# Nanobody swaps against a cytochrome c domain-containing protein

The target was a bacterial cytochrome c domain-containing protein.

Target sequence: MRFFATLLTAAAMPFTAAPFASAQEDRAKPSAMADAAKGLAEWDKIQAVFSHPRCAGCHVADDRPRWSGAHYGGTRVHAFNVQRGAGGSGFGNPGLRCTTCHFSSNSNVLHGPPGAENWHLAPVEMAWFGQSSAQICAQIKDPARNGGRSLRDVALHVRNDRLVGWGWAPGKDREPAPGSAEETYQAIENWMAAGAPCPAPQ

Starting nanobody, numbered sequentially along the chain: QVQLVESGGGLVQSGDSLRLSCTASGRTDDILGMGWYRQAPGKRRELVADIFRSGYIKYADSVKGRFTISRDNTKDTVYLQMNSLKPEDTAVYYCNAKSLFGDYAYWGKGTQVTVSS

Predicted starting complex, target first:
Amino acid sequence: MRFFATLLTAAAMPFTAAPFASAQEDRAKPSAMADAAKGLAEWDKIQAVFSHPRCAGCHVADDRPRWSGAHYGGTRVHAFNVQRGAGGSGFGNPGLRCTTCHFSSNSNVLHGPPGAENWHLAPVEMAWFGQSSAQICAQIKDPARNGGRSLRDVALHVRNDRLVGWGWAPGKDREPAPGSAEETYQAIENWMAAGAPCPAPQ
Amino acid sequence: QVQLVESGGGLVQSGDSLRLSCTASGRTDDILGMGWYRQAPGKRRELVADIFRSGYIKYADSVKGRFTISRDNTKDTVYLQMNSLKPEDTAVYYCNAKSLFGDYAYWGKGTQVTVSS
Repeated sequence: MRFFATLLTAAAMPFTAAPFASAQEDRAKPSAMADAAKGLAEWDKIQAVFSHPRCAGCHVADDRPRWSGAHYGGTRVHAFNVQRGAGGSGFGNPGLRCTTCHFSSNSNVLHGPPGAENWHLAPVEMAWFGQSSAQICAQIKDPARNGGRSLRDVALHVRNDRLVGWGWAPGKDREPAPGSAEETYQAIENWMAAGAPCPAPQ
Repeated sequence: QVQLVESGGGLVQSGDSLRLSCTASGRTDDILGMGWYRQAPGKRRELVADIFRSGYIKYADSVKGRFTISRDNTKDTVYLQMNSLKPEDTAVYYCNAKSLFGDYAYWGKGTQVTVSS
């Protein structure tokens, strides 16, 4: 005697996960790519200023300011054995302070020295001279190397600091930095708004 | 003009704690950061701790893990909590405020901290 086995057909549900809800999430967003490209374009404006001799001549990693004269000749080490100074102050040694020759404004005397308030070198950790675009970008984003500044503080410092402002008003017969302090401020703000991207290392 | 008023210095024993405070007054809108420096006799003034308006904090290696810098919600007062004090921490401690514009630093008159063995 054989029993009828009732075959319960468990319908194997052909459940394929509905992939259409995730399809638009699998793509890189075009706005993220466009924002990075816009940010790098703004960075190119900023880097053109920061690498310019009017700025980079004071942003050096060694003890010597750089000179780039009115004739757009090659940049060279500042004459007279001028040095950064004891303890890395940037104001010169006690026997030859920067302000001994560099007063609060440009000299009116033919071939006289340039001037602005508190004439000095930037700290060694803020070096731009001889640095790549990527290295300058990384430096200004690093609060350990940028004097503890947010990027907005960097932008405000660029616009409002009188010594920085000299770079756009270096006096007769000196090539000014590109654009203006206000244009550079706006470029930094726009760069921040685009996520402050840095170029790839070269 | 910025004026800095310090308090909390004194004489303590090795292993003790001390809390310094410094209040800035006047035109404080352009203060980038505040901090503490110290100078022992015959030595250069050295950084102890800085706190910047960005939130960045820097310590000297000699005080890391023992000292804590903080600020109040107004950001016009900074504190230095000094724990596990050693005789080598003996110095005049100066409050410092750094300007965002120009290269001005404002200094307090200093407060003596003496740590006896």

All structures and outcomes described here were predicted by a model, and none was measured.

## CDR2 and CDR3 side chains

Round 1 made Y56I in CDR2 and L100V in CDR3, and predicted affinity fell sharply. Tyr56 had rested on the target's helical Pro143 and Ala144, and Leu100 on its Asp153. The smaller, β-branched replacements may have covered these surfaces poorly, but no reliable pose emerged to show it. The starting design remained the reference.

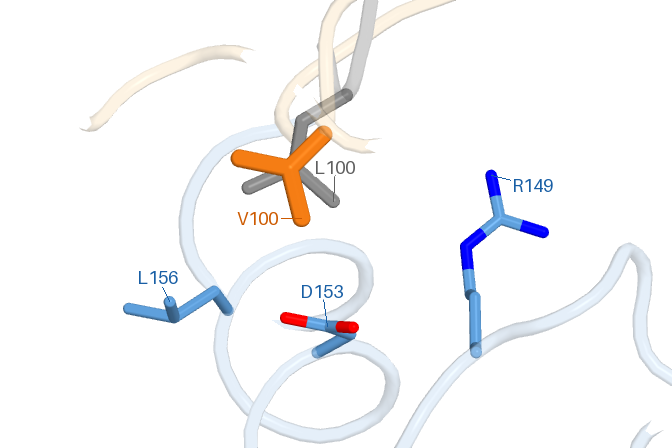
L100V near target Arg149, Asp153 and Leu156, with the old side chain gray, the new one orange and target residues blue. These views use one predicted model apiece and draw its polar contacts as dashes; some don't hold up in repeat predictions, and the text doesn't count them.

With Y56M and D103L in round 2, the design ranked far lower. Asp103 of CDR3 had hydrogen-bonded to target His120, which a leucine side chain cannot do, and methionine lacked the flat ring of Tyr56. The binder could not be placed with confidence.

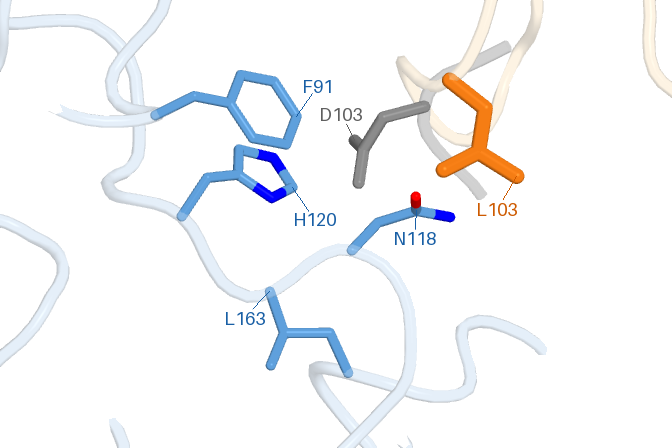
D103L beside target Asn118, His120 and Leu163.

Round 3 combined Y56N with F101L, to a strongly negative predicted effect. Two rings went at once: Tyr56, and CDR3's Phe101, which had lain against target Leu156 and Asn160. The pose was again uncertain, and neither swap could be singled out.

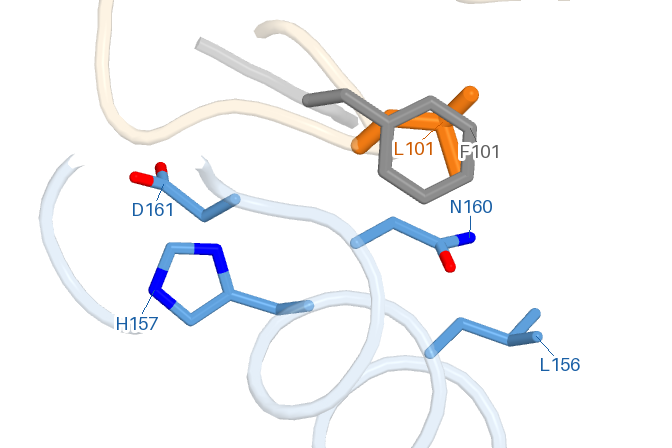
F101L with target Leu156, His157, Asn160 and Asp161.

In round 4, L100W and D103E made the modelled interface deteriorate severely. Tryptophan may have been too bulky for Leu100's place against target Asp153, while glutamate lengthened the acid that had bonded to target His120. No dependable complex was available to check either idea.

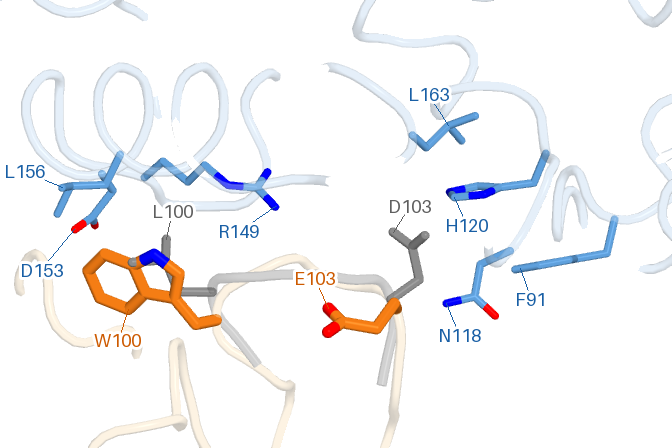
L100W and D103E among target His120, Arg149, Asp153 and Leu156.

Round 5 tested F52Y alone in CDR2, and it ranked lower. Phe52 had packed on target Gly148, and tyrosine touched both Gly147 and Gly148 of that loop. Its hydroxyl gained no hydrogen bond, so it may have shed water without compensation.

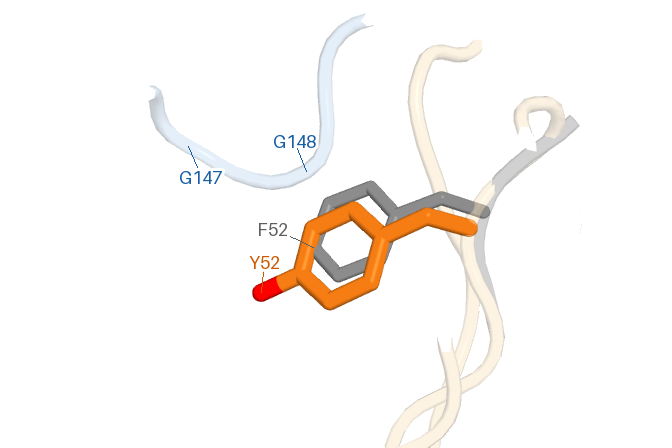
F52Y against target Gly147 and Gly148.

The swaps of round 6, L32V in CDR1 and Y56W, lowered predicted affinity. Valine kept the contacts of Leu32 with target Arg149 and Asp153, while tryptophan stayed on Pro143 and Ala144 and also reached Gly148. Binder Leu100 picked up target Arg149, but binder Asp103 lost its hydrogen bond to His120, a possible cost outweighing the added packing.

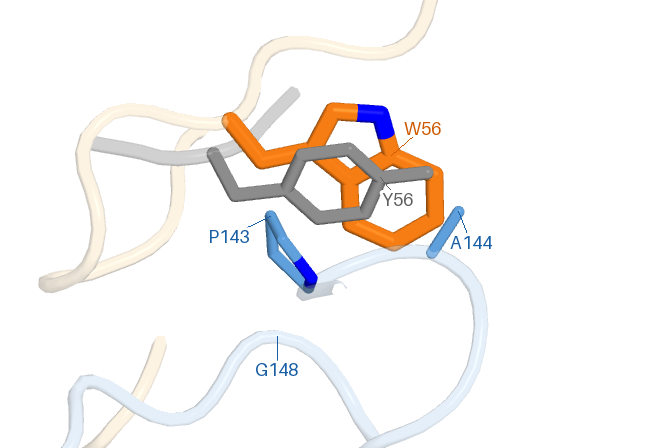
Y56W over target Pro143, Ala144 and Gly148.

Round 7 introduced F101H and D103E, and the modelled interface improved. His101 gave up phenylalanine's contact with target Leu156, but hydrogen-bonded to His157 and packed on His157, Asn160 and Asp161. Glu103 traded the bond to target His120 for contact with Asn118. A polar ring plausibly suited this polar helix end, although the swaps were not separated. Both entered the reference.

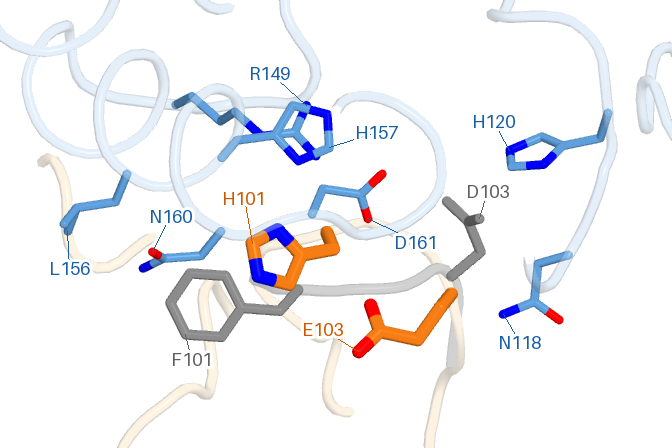
F101H and D103E with target Asn118, His120, His157, Asn160 and Asp161.

## The target's 147–150 loop and its neighbours

S54L, the only swap in round 8, caused a steep fall in predicted affinity. Ser54 of CDR2 had hydrogen-bonded to the backbone of target Gly148 and touched Ser150. Leucine had no hydroxyl and probably crowded the loop, and the model found no convincing pose.

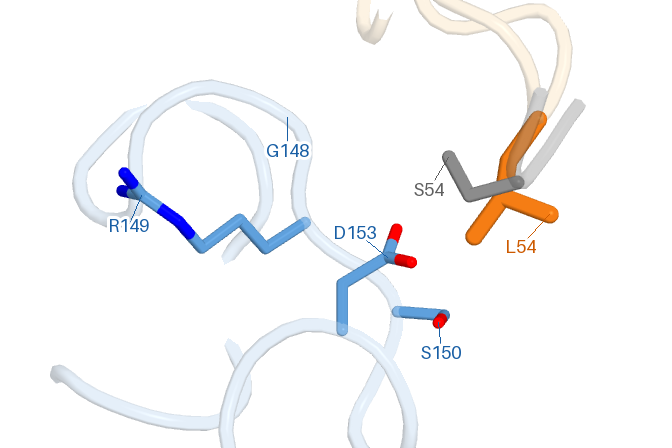
S54L beside target Gly148, Arg149 and Ser150.

Round 9, carrying Y56R and G102A, ranked far below the reference and gave no trustworthy pose. Arginine put a flexible, charged chain where tyrosine had covered target Pro143 and Ala144. Gly102 had only grazed target Arg149, but alanine may have restricted the CDR3 backbone.

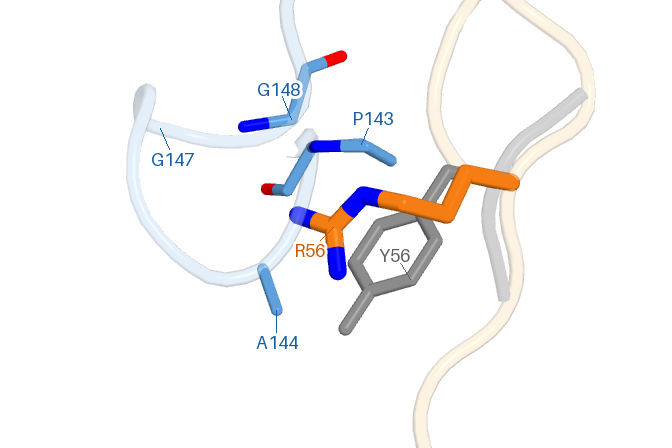
Y56R, laid onto the earlier design's pose, near target Pro143 and Ala144.

For R53N and S54N in round 10, the predicted effect was strongly negative. The CDR2 salt bridge from Arg53 to target Asp153 gave way to a hydrogen bond and packing. Asn54 bonded to target Asn146 and to the backbones of Pro143 and Gly148, while binder Leu32 shifted from Asp153 to Gly148. The extra hydrogen bonds apparently could not make up for the lost charge pair and altered fit.

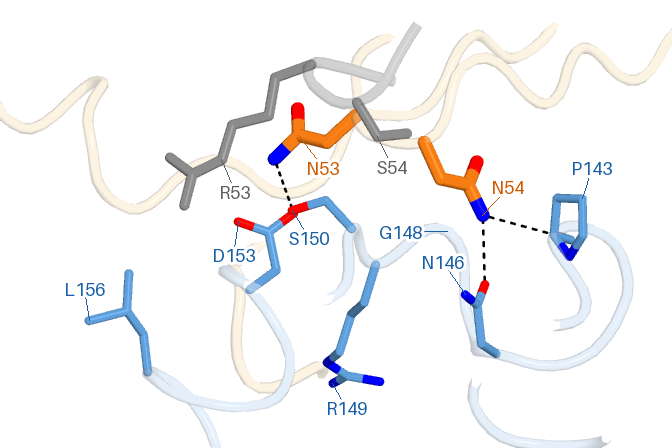
S54N and R53N among target Pro143, Asn146, Gly148 and Asp153.

Round 11 paired F52K with S54F, and the modelled interface deteriorated badly, leaving the pose unresolved. Lysine removed the ring that by then lay on target Gly147 and Gly148. Phenylalanine, like leucine before it, replaced Ser54's hydroxyl with nonpolar bulk.

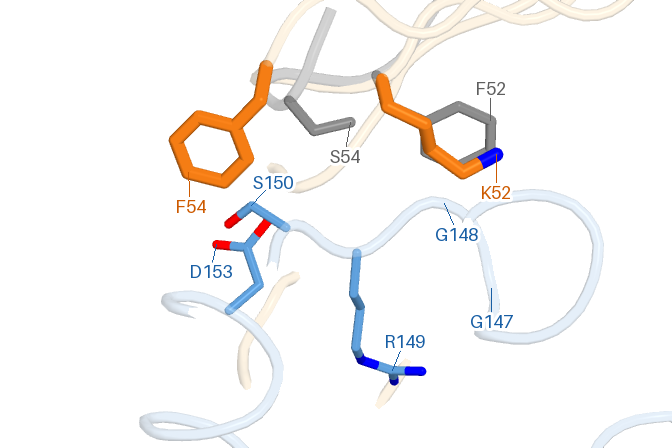
S54F and F52K, laid onto the earlier design's pose, by target Gly147, Gly148 and Ser150.

Predicted affinity under F52L and H101K, in round 12, dropped steeply. Leucine offered the target's glycines no flat face, and lysine may not have reproduced the bond from His101 to target His157. Without a credible pose, both explanations stayed tentative.

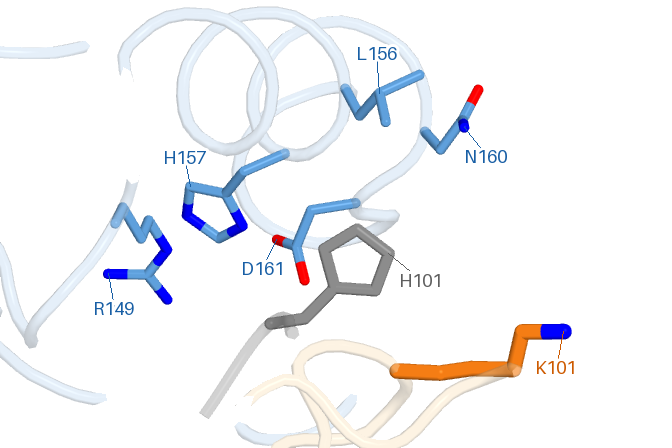
H101K, laid onto the earlier design's pose, near target His157, Asn160 and Asp161.

Round 13 tried S54A, which ranked lower. Alanine still touched target Ser150 but lost the hydrogen bond to Gly148. Since only the hydroxyl had been removed, that bond probably mattered, and the milder penalty than with leucine suggested that size mattered too.

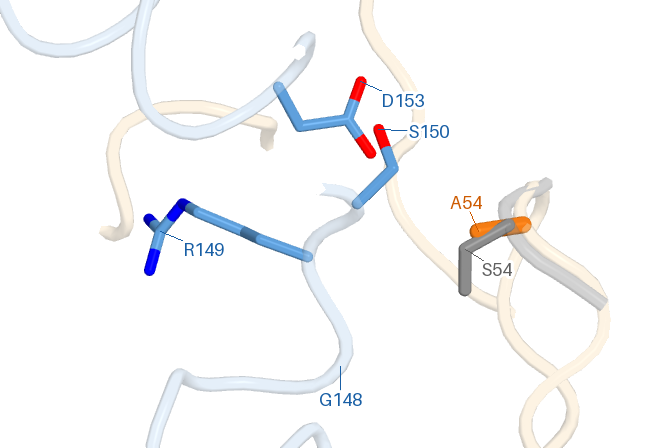
S54A next to target Gly148 and Ser150.

## The CDR3 flank and the contact loops

In round 14, A105E in CDR3 raised predicted affinity. Neither alanine nor glutamate made a lasting contact with the target, so the contacts did not explain the gain. Glu105 was carried into the reference.

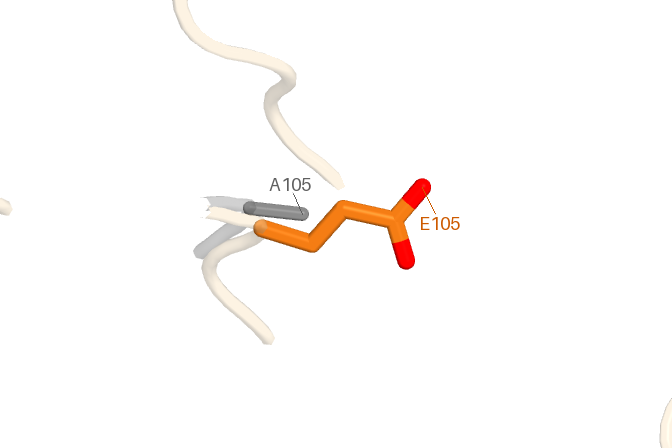
A105E, with no target residue close enough to be drawn.

Round 15 brought F52R and Y56R together, and the design ranked much lower, with no settled pose. Both CDR2 rings became cations, facing a stretch of target glycine, proline and alanine that offered no acidic partner.

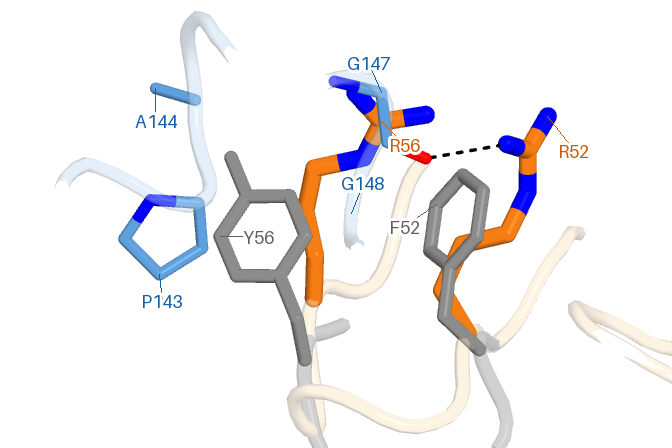
Y56R and F52R facing target Pro143, Ala144, Gly147 and Gly148.

F52S and Y104L had a large negative predicted effect in round 16. Ser52 hydrogen-bonded to the backbone of target Gly148 but no longer covered Gly147. Binder Leu32 lost target Asp153 and Ser54 lost Ser150, although Leu100 gained Arg149. Neither residue at CDR3 position 104 held a target contact, so any influence from there was probably indirect.

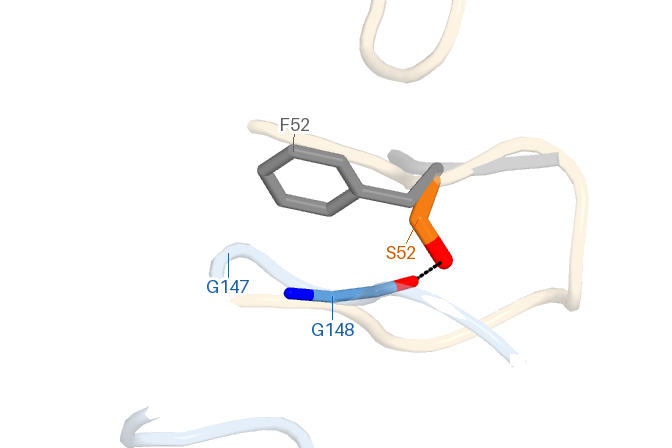
F52S beside target Gly147 and Gly148.

Round 17 made Y104K alone, and the modelled interface deteriorated. Lysine, like tyrosine, formed no stable target contact, yet its neighbours rearranged. The backbones of binder Leu100 and Gly102 bonded to target His157 and Asp161 respectively, and Glu103 touched His120, but His101 lost its hold on His157. Tyr104 may therefore have helped shape CDR3.

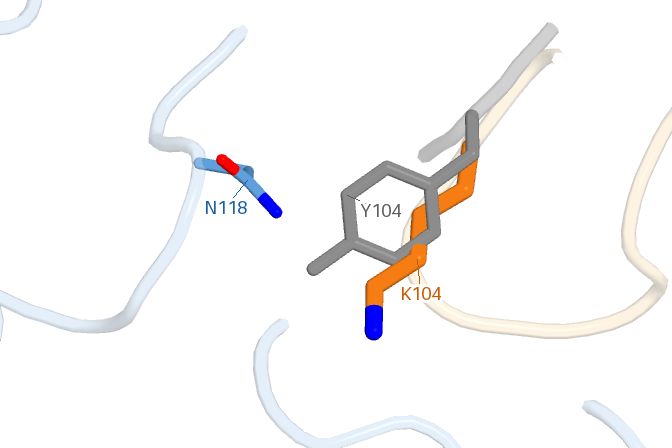
Y104K near target Asn118.

In round 18, H101E and the reversion E103D made predicted affinity rise. Glu101 left target His157, stayed on Asn160 and hydrogen-bonded to the backbone of Asp161. Whereas Glu103 had only brushed target Asn118, Asp103 regained the bond to His120 and formed a salt bridge with Arg149. The backbone of binder Leu100 switched its bond from Arg149 to His157, and that of Gly102 bonded to Asn118. Together these gains apparently outweighed having both acids close to the like-charged Asp161, and both swaps were kept.

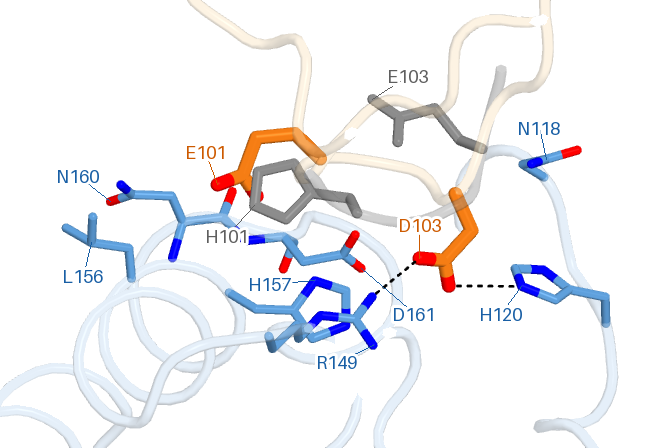
H101E and E103D among target His120, Arg149, His157, Asn160 and Asp161.

## The whole interface

The round 18 design was the best overall. It ranked far higher than the start, had a confidently predicted interface, and differed only by F101E and A105E.

Final sequence: QVQLVESGGGLVQSGDSLRLSCTASGRTDDILGMGWYRQAPGKRRELVADIFRSGYIKYADSVKGRFTISRDNTKDTVYLQMNSLKPEDTAVYYCNAKSLEGDYEYWGKGTQVTVSS

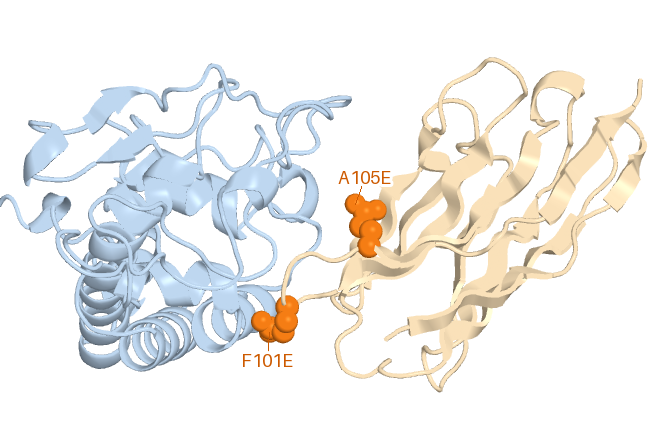
The final complex, with the target pale blue, the binder pale orange and side chains that differ from the start as orange spheres.

In CDR2, the predictions favored flat rings over the target's small residues, with Phe52 on Gly147 and Gly148 and Tyr56 on Pro143 and Ala144. Position 54 called for a small hydrogen-bonding side chain, serine, at the backbone of target Gly148. Around target Asp153, the preferred arrangement was a salt bridge from Arg53 flanked by Leu32 and Leu100. Positions 32, 53, 56 and 100 were changed only in pairs, so their individual roles were less certain.

In CDR3, the predictions favored polar contacts: Glu101 at target Asn160 and Asp161, Gly102 bonding through its backbone to Asn118 and Asp161, and the short acid Asp103 engaging His120 and Arg149. Tyr104, which packed on target Asn118 in the final model, was worth retaining, and Glu105 helped without a steady contact. Designs ranked lower when they put bulk at 54, a hydroxyl on the ring at 52, non-aromatic residues at 52 or 56, or lysine at 101 or 104.